The binder, a nanobody, covered a patch of strands and loops toward the C-terminal end of an acyltransferase sequence from Bacillota. Exposed proline, isoleucine and tyrosine side chains lay there among aspartates and lysines. All structures and binding changes described here came from computational modelling, and none was measured.

Target sequence: MKFGKNVFINHSAILSSSGGIEFEDGVMIAPGVRIATINHDMNERHTIYTYGKVTIKENAWIGMNVTICPGVTIGKYAVVGAGAVVTKDIPDYAVVGGVPAKIIRYQDPDKQKE

Starting binder, numbered sequentially rather than by an antibody scheme: QVQLQESGGGLVQAGGSLRLSCVASGRSISDFIVVWFRQAPGKERKFVAAIDDGDIHYAESVKGRFTISRDNAKNTVHLQMNSLKPEDTAVYYCHSNEYSYSESYWGKGTQVTVSS

The two are predicted to dock like this:
């Protein structure tokens, strides 16, 4: 795993890092977040694994009990609502939620203060 | 090297229309999630519209007046701006995230000025 500056990972997070996880500066991880970086192949599930690095870009905020699937990049300043399941990349400044996570709205870039 | 270039800005009277374009050089625009932001003089940048494959989002202040679209054949994203108001005066930026990479890009901006 790679960590930027001022990364906060709250308790009860489970981080499956075999495929790689990168947290850029200022990332906030709420309690109970699950990150997976390995899947089994659907047809050869006992013998073949797939790996997907997870990258969480600067100042992203991951809500409580969020699940992040292998190979996902979460964009800068993105907000992932509590309980969401993230199955594909999230753009910079997006707010997402639900299962599977969908874009709800976009934030204004300059309103995010350090 | 990906470079984004906006065009189509200018001076227009209130109630008029402009069509902005965002062109990506070096890559296909279909490889990106594209977002328009704008910055009024002395103000912060604000979200305007986004297109992500089949998903389109608008700021409340532009709903019904602005339309975002993508033309993959011309490698271009358009922002059609109708019923323009003086409050729409700003520099308009396109911003793009690559789907498969951790990279994002800002264009240089195009000025839109709406006179009363």
């Amino acid at each position: 795993m790679k960590f930027g500056k001022n990364v906060f990972i709250n308790h009860s997070a489970i981080l499956s890092s075999s495929g790689g996880i990168e947290f850029e500066d200022g990332v906030m991880i709420a309690p109970g977040v699950r990150i997976a970086t390995i899947n089994h192949d659907m047809n050869e599930r006992h013998t073949i694994y797939t790996y997907g690095k997870v990258t969480i870009k600067e100042n992203a905020w991951i809500g409580m009990n969020v699940t992040i699937c292998p190979g996902v990049t979460i964009g800068k300043y993105a907000v992932v609502g509590a309980g969401a399941v993230v199955t594909k990349d999230i753009p910079d400044y997006a707010v997402v939620g639900g299962v599977p996570a969908k874009i709800i709205r976009y934030q204004d870039p300059d309103k995010q203060k350090e | 090297q990906v470079q984004l270039q906006e065009s189509g800005g200018g001076l227009v009277q209130a109630g008029g229309s402009l069509r902005l374009s965002c062109v990506a050089s070096g890559r296909s625009i279909s490889d990106f999630i594209v977002v328009w932001f704008r910055q009024a003089p002395g103000k912060e940048r604000k979200f305007v519209a986004a297109i992500d494959d089949g998903d389109i989002h608008y700021a409340e202040s532009v709903k019904g007046r602005f339309t975002i679209s993508r033309d993959n054949a011309k490698n271009t994203v358009h922002l059609q701006m109708n019923s323009l108001k003086p409050e729409d005066t700003a520099v308009y930026y396109c911003h793009s995230n690559e789907y498969s990479y951790s990279e994002s890009y800002w264009g240089k901006g195009t000025q839109v000025t709406v006179s009363s």

At the start, binder V35, F47, A50 and H57 gathered around target Y106, while binder H95, N97 and S104 hydrogen-bonded to target D92. Framework residues R45 and K46 formed salt bridges with target D110 and D108. Each round altered the best design so far, the incumbent, and was judged against it.

## Round 1: H57→G

H57→G probably made a worse binder, by the model's estimate. The CDR2 histidine had rested against target I103 and Y106, and with glycine no reliable pose emerged. Removing the side chain presumably left both uncovered, and the starting design stayed.

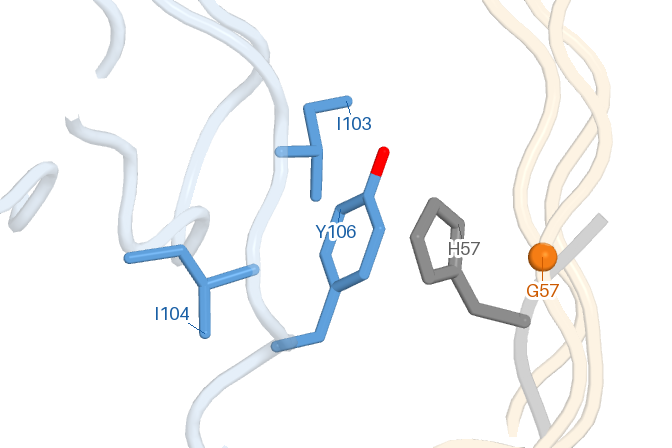
H57→G beside target I103, I104 and Y106, with the old side chain gray, the new residue orange and the target blue. Dashes in these pictures mark polar contacts in a single prediction; the discussion ignores those that don't recur across predictions.

## Round 2: I33→V + S102→R

With I33→V + S102→R in place, predicted binding was far better, and both swaps were kept. In CDR1, valine touched target P91 as isoleucine had. In CDR3, arginine retained serine's backbone hydrogen bond to target K57 and also reached target T55, packing and hydrogen-bonding there. Binder F37 gained contact with target Y93. The longer reach may have helped, but neither swap was tried alone.

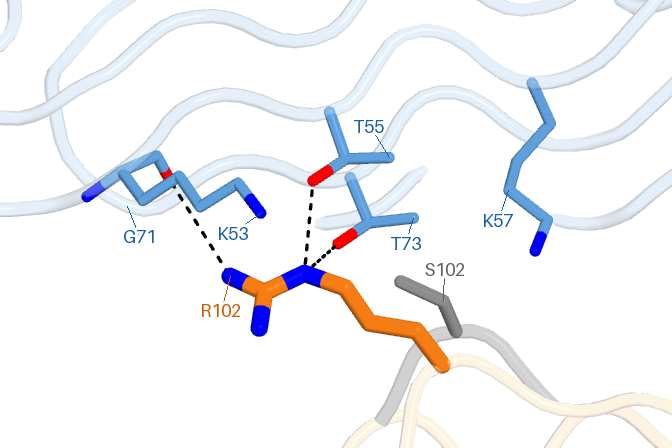
S102→R near target K53, T55, K57 and T73.

## Round 3: R102→M

R102→M yielded a binder expected to grip less firmly than the incumbent, and it was dropped. Methionine kept the backbone bond to target K57 but left T55 for T73, D89 and P91, while binder N97 lost its packing against that proline. The new nonpolar contacts apparently did not repay these losses.

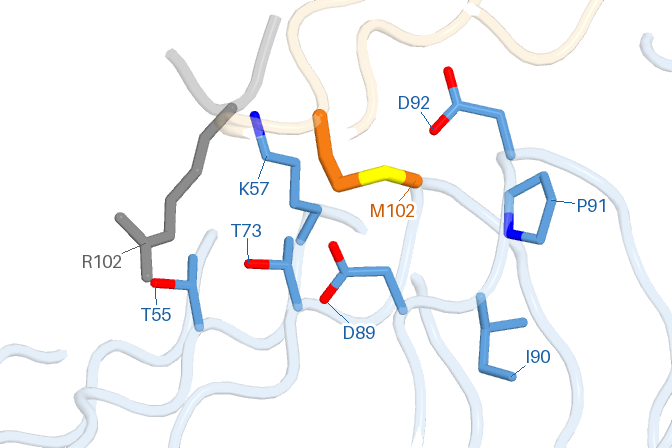
R102→M among target T55, K57, T73, D89 and P91.

## Round 4: A50→Q

A50→Q was rated a far worse binder in the model. The CDR2 alanine had sat against target Y106, and the glutamine variant could not be placed with confidence. A space suited to a methyl group probably had no room for a long polar side chain, and alanine remained.

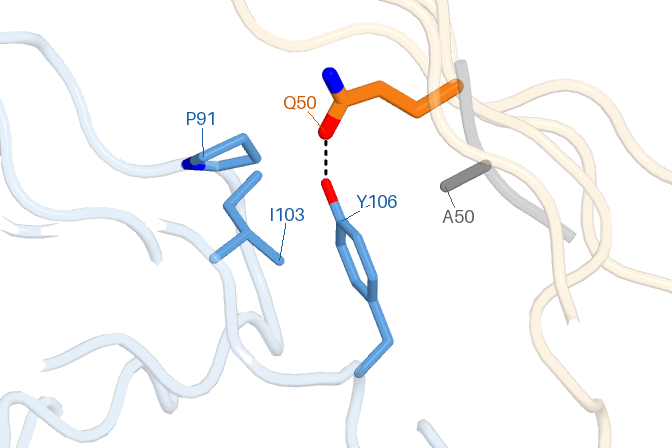
A50→Q beside target P91, I103 and Y106.

## Round 5: Y99→F

With Y99→F, the design was predicted to bind better and became the incumbent. The CDR3 tyrosine had touched target D89 and I90, and phenylalanine added T73 and P91. Shedding the hydroxyl plausibly let the ring settle further onto their nonpolar atoms.

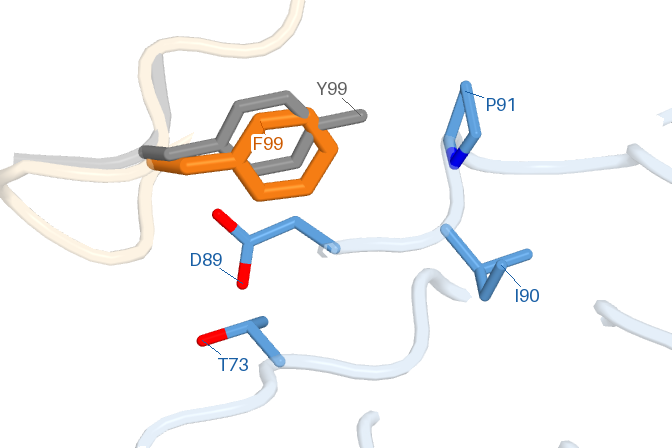
Y99→F against target T73, D89, I90 and P91.

## Round 6: H57→S + N97→G

H57→S + N97→G gave a far weaker computed grip and was discarded. Binder H57 had covered target I103 and Y106 and bonded to the I103 backbone. Binder N97 had touched target P91 and bonded to both the backbone and side chain of D92. The variant had no dependable pose, perhaps because two anchors were cut back together, though their separate costs were unknown.

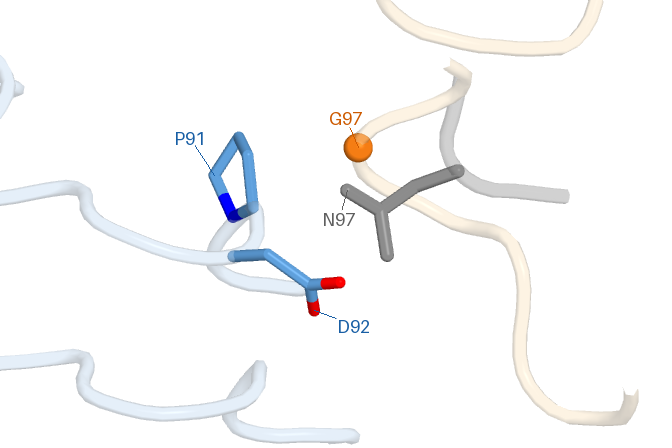
N97→G near target P91 and D92, with the variant laid onto the earlier pose.

## Round 7: R102→M

R102→M, now alongside F99, was predicted to make a far worse binder. Arginine had packed against target K53 and T55 and hydrogen-bonded to T55. Methionine held only the backbone bond to K57, and binder N97 again lost target P91. F99 may have occupied the patch that methionine had found before, leaving it no compensation. Arginine stayed.

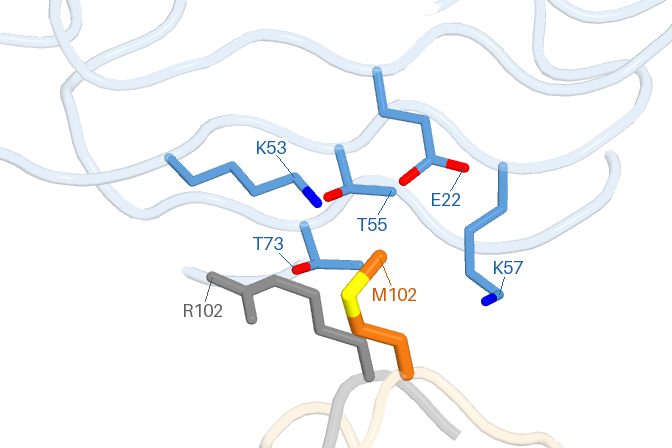
R102→M near target K53, T55, K57 and T73.

## Round 8: D53→Y

With D53→Y in place, modelled binding improved, and the swap was carried forward. The CDR2 aspartate had lacked a steady partner, whereas tyrosine hydrogen-bonded to the backbone of target D89. Neighbouring binder D52 gained packing with target I103 and a hydrogen bond to Y106. These gains seemingly outweighed binder F99 losing target P91 and binder R102 approaching the like charge of target K53.

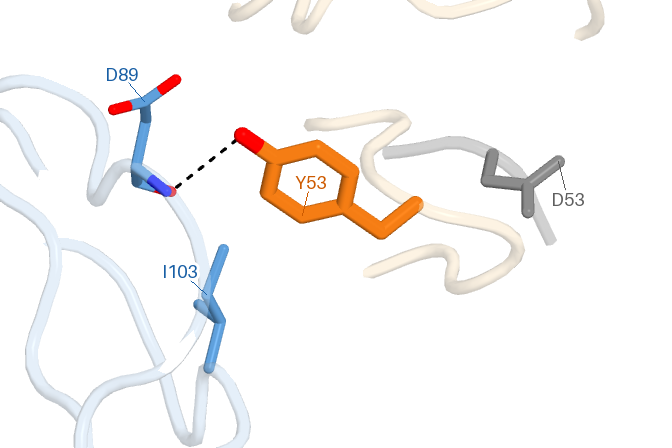
D53→Y near target D89 and I103, with the old binder laid onto the new pose.

## Round 9: V35→G + S104→I

V35→G + S104→I produced a binder expected to hold far less firmly, and neither swap was kept. Glycine removed the side chain that had met target Y106, and isoleucine could not replace serine's hydrogen bond to target D92. No trustworthy pose emerged, and either change could have been responsible.

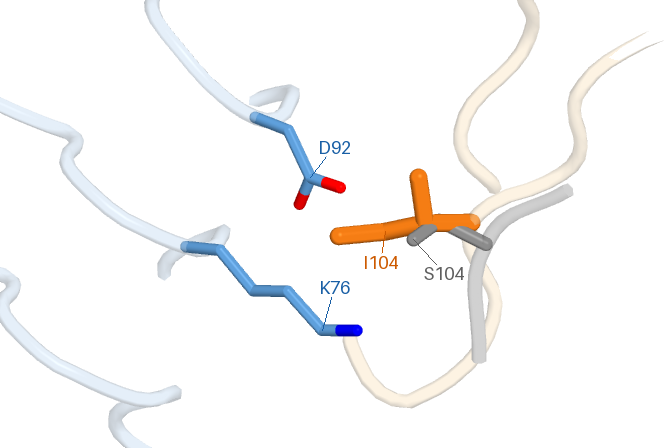
S104→I near target K76 and D92, with the variant laid onto the earlier pose.

## Round 10: H57→F

H57→F probably gave a worse binder, the model suggested. Phenylalanine still covered target I103 and Y106, and binder F99 regained target P91. However, the hydrogen bonds from binder D52 to target Y106 and from binder Y53 to target D89 disappeared. Histidine was retained, its smaller, polar ring perhaps fitting better among these neighbours.

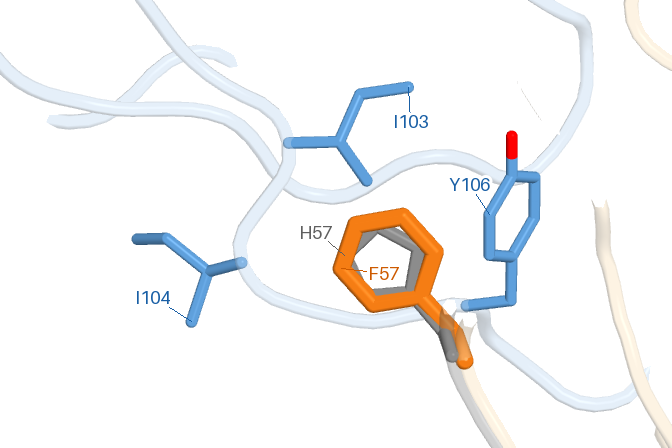
H57→F beside target I103, I104 and Y106.

## Round 11: Y53→W + F99→L

With Y53→W + F99→L, predicted binding fell sharply, and the incumbent stood. Tryptophan exchanged the bond to target D89 for packing against K88, I90 and I103. Leucine made no steady contact, and binder Y101 took up target T73 and D89 instead. Binder R102 also lost its packing with target T55 and T73. Losing the ring at 99 was a plausible cause, but it was not isolated.

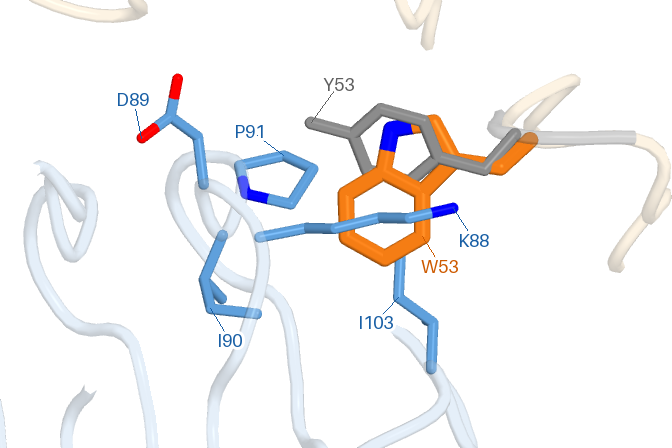
Y53→W among target K88, D89, I90 and I103.

## Round 12: N97→D

N97→D loosened the computed grip and was set aside. Aspartate preserved the contact with target P91 and the bond to the D92 backbone, but lost the bond to its side chain. An amide can donate a hydrogen bond to that carboxylate, whereas a second negative charge probably repelled it.

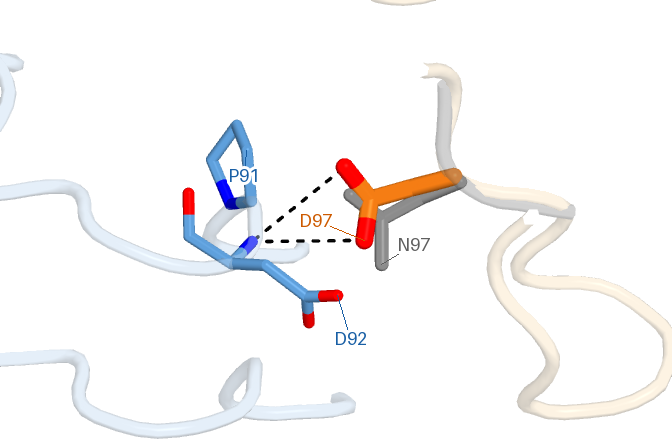
N97→D beside target P91 and D92.

## Round 13: Y53→R + F99→Y

Y53→R + F99→Y was predicted to be a worse binder and was not adopted. Arginine found no stable partner, and tyrosine at 99 kept target D89 but lost T73 and I90. Binder D52 also let go of target I103 and Y106, while binder R102 traded packing at target T55 for a bond to T73. Either swap might have contributed.

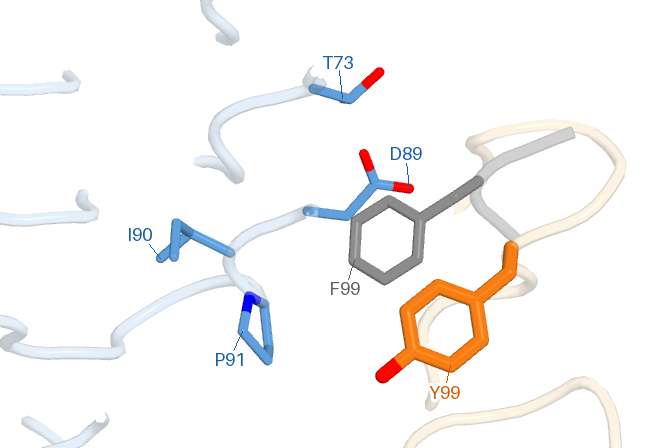
F99→Y against target T73, D89, I90 and P91.

## Round 14: H57→M + S104→Y

With H57→M + S104→Y, the design was expected to bind far worse, and both swaps were dropped. A flexible chain replaced the ring over target I103 and Y106, and a bulky ring replaced the serine bonded to target D92. Without a reliable pose, contacts could not apportion the loss.

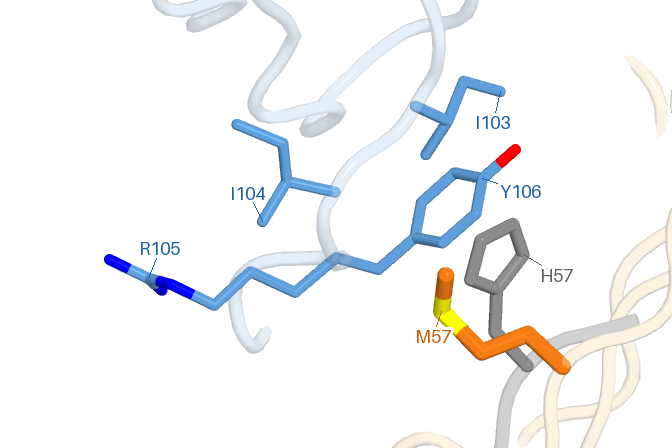
H57→M beside target I103, I104, R105 and Y106.

## Round 15: S104→Y

S104→Y alone yielded a far weaker predicted grip, again without a settled pose, so serine stayed. Tyrosine also carries a hydroxyl, but probably held it too far out to bond with target D92 as serine had. This swap could by itself have accounted for the previous round's result.

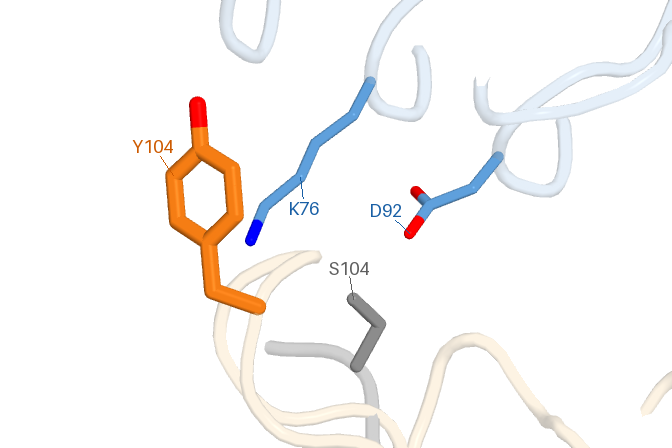
S104→Y near target K76 and D92, with the variant laid onto the earlier pose.

## Round 16: F99→K

F99→K came out of the model as a far worse binder and was rejected. Phenylalanine had spanned target T73, D89 and I90, while lysine merely grazed D89. Despite that aspartate's charge, the patch seemed to prefer a broad nonpolar face.

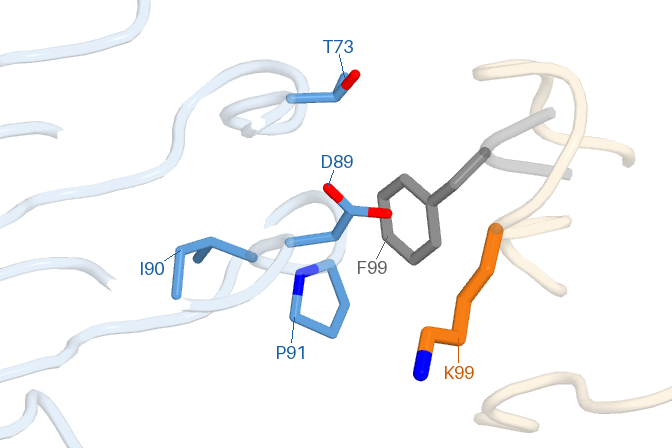
F99→K near target T73, D89, I90 and P91.

## Round 17: V35→D + R102→D

With V35→D + R102→D in place, computed binding was far poorer, and the incumbent remained. No convincing pose was found. Aspartate at 35 would have put a charge where valine met target Y106, and at 102 it was probably too short for arginine's contacts with target K53, T55 and T73. The two effects could not be separated.

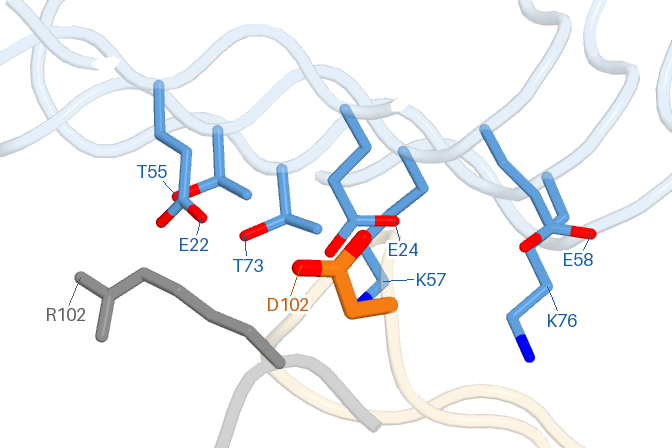
R102→D near target E22, T55, K57 and T73, with the variant laid onto the earlier pose.

## Round 18: D52→Y

D52→Y yielded a binder predicted to grip more firmly, and it became the incumbent. Tyrosine kept the contact with target I103, gave up the bond to Y106, packed against D89 and P91, and bonded to the D89 backbone. Binder Y53 lost its own bond to that backbone, and binder R102 left target T73, while binder F99 regained target P91. The ring likely helped by bridging the target's loop and strand.

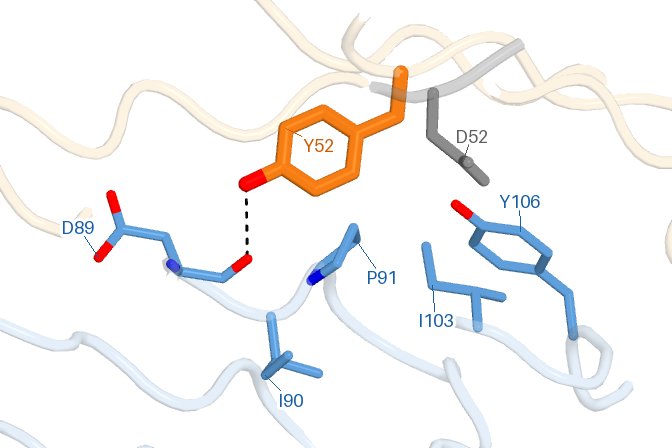
D52→Y among target D89, P91, I103 and Y106.

## Round 19: F99→Y + E103→P

F99→Y + E103→P made a far worse binder by prediction, and neither swap was kept. Phenylalanine had covered target T73, D89, I90 and P91, while the glutamate had no lasting contact. The variant could not be confidently placed. Since earlier designs had docked with Y99, proline may have distorted CDR3, though it was never tried alone.

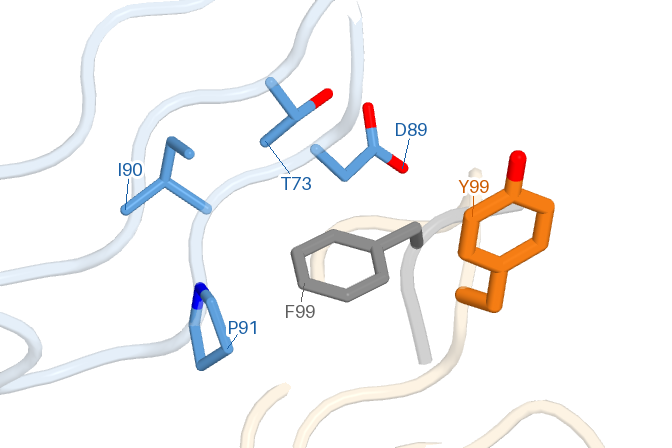
F99→Y beside target T73, D89, I90 and P91.

## What the surface favored

The best design came from round 18. It carried I33→V + D52→Y + D53→Y + Y99→F + S102→R and was predicted to bind far better than the start.

Final binder: QVQLQESGGGLVQAGGSLRLSCVASGRSISDFVVVWFRQAPGKERKFVAAIYYGDIHYAESVKGRFTISRDNAKNTVHLQMNSLKPEDTAVYYCHSNEFSYRESYWGKGTQVTVSS

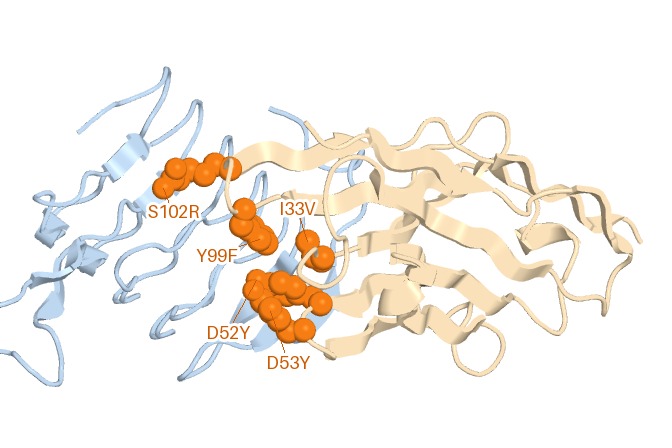
The final complex, with the target pale blue, the binder pale orange and the side chains changed from the start as orange spheres.

The predictions favored aromatic rings over the target's D89 to P91 loop, with phenylalanine at binder position 99 and tyrosine at 52. Tyrosine at 53 helped when introduced but ended without a steady contact. They also favored arginine at 102 reaching target T55, and compact, neutral hydrogen-bond donors, N97 and S104, facing target D92. Around target Y106 they preferred a small A50 and histidine at 57, alongside nonpolar V35. Binder H95 and the framework contacts with target D108 to D110 persisted but were never varied.

The predictions disfavored added bulk at binder positions 50 and 104, a negative charge at 97, lysine or a ring hydroxyl at 99, methionine at 102, and glycine or phenylalanine at 57.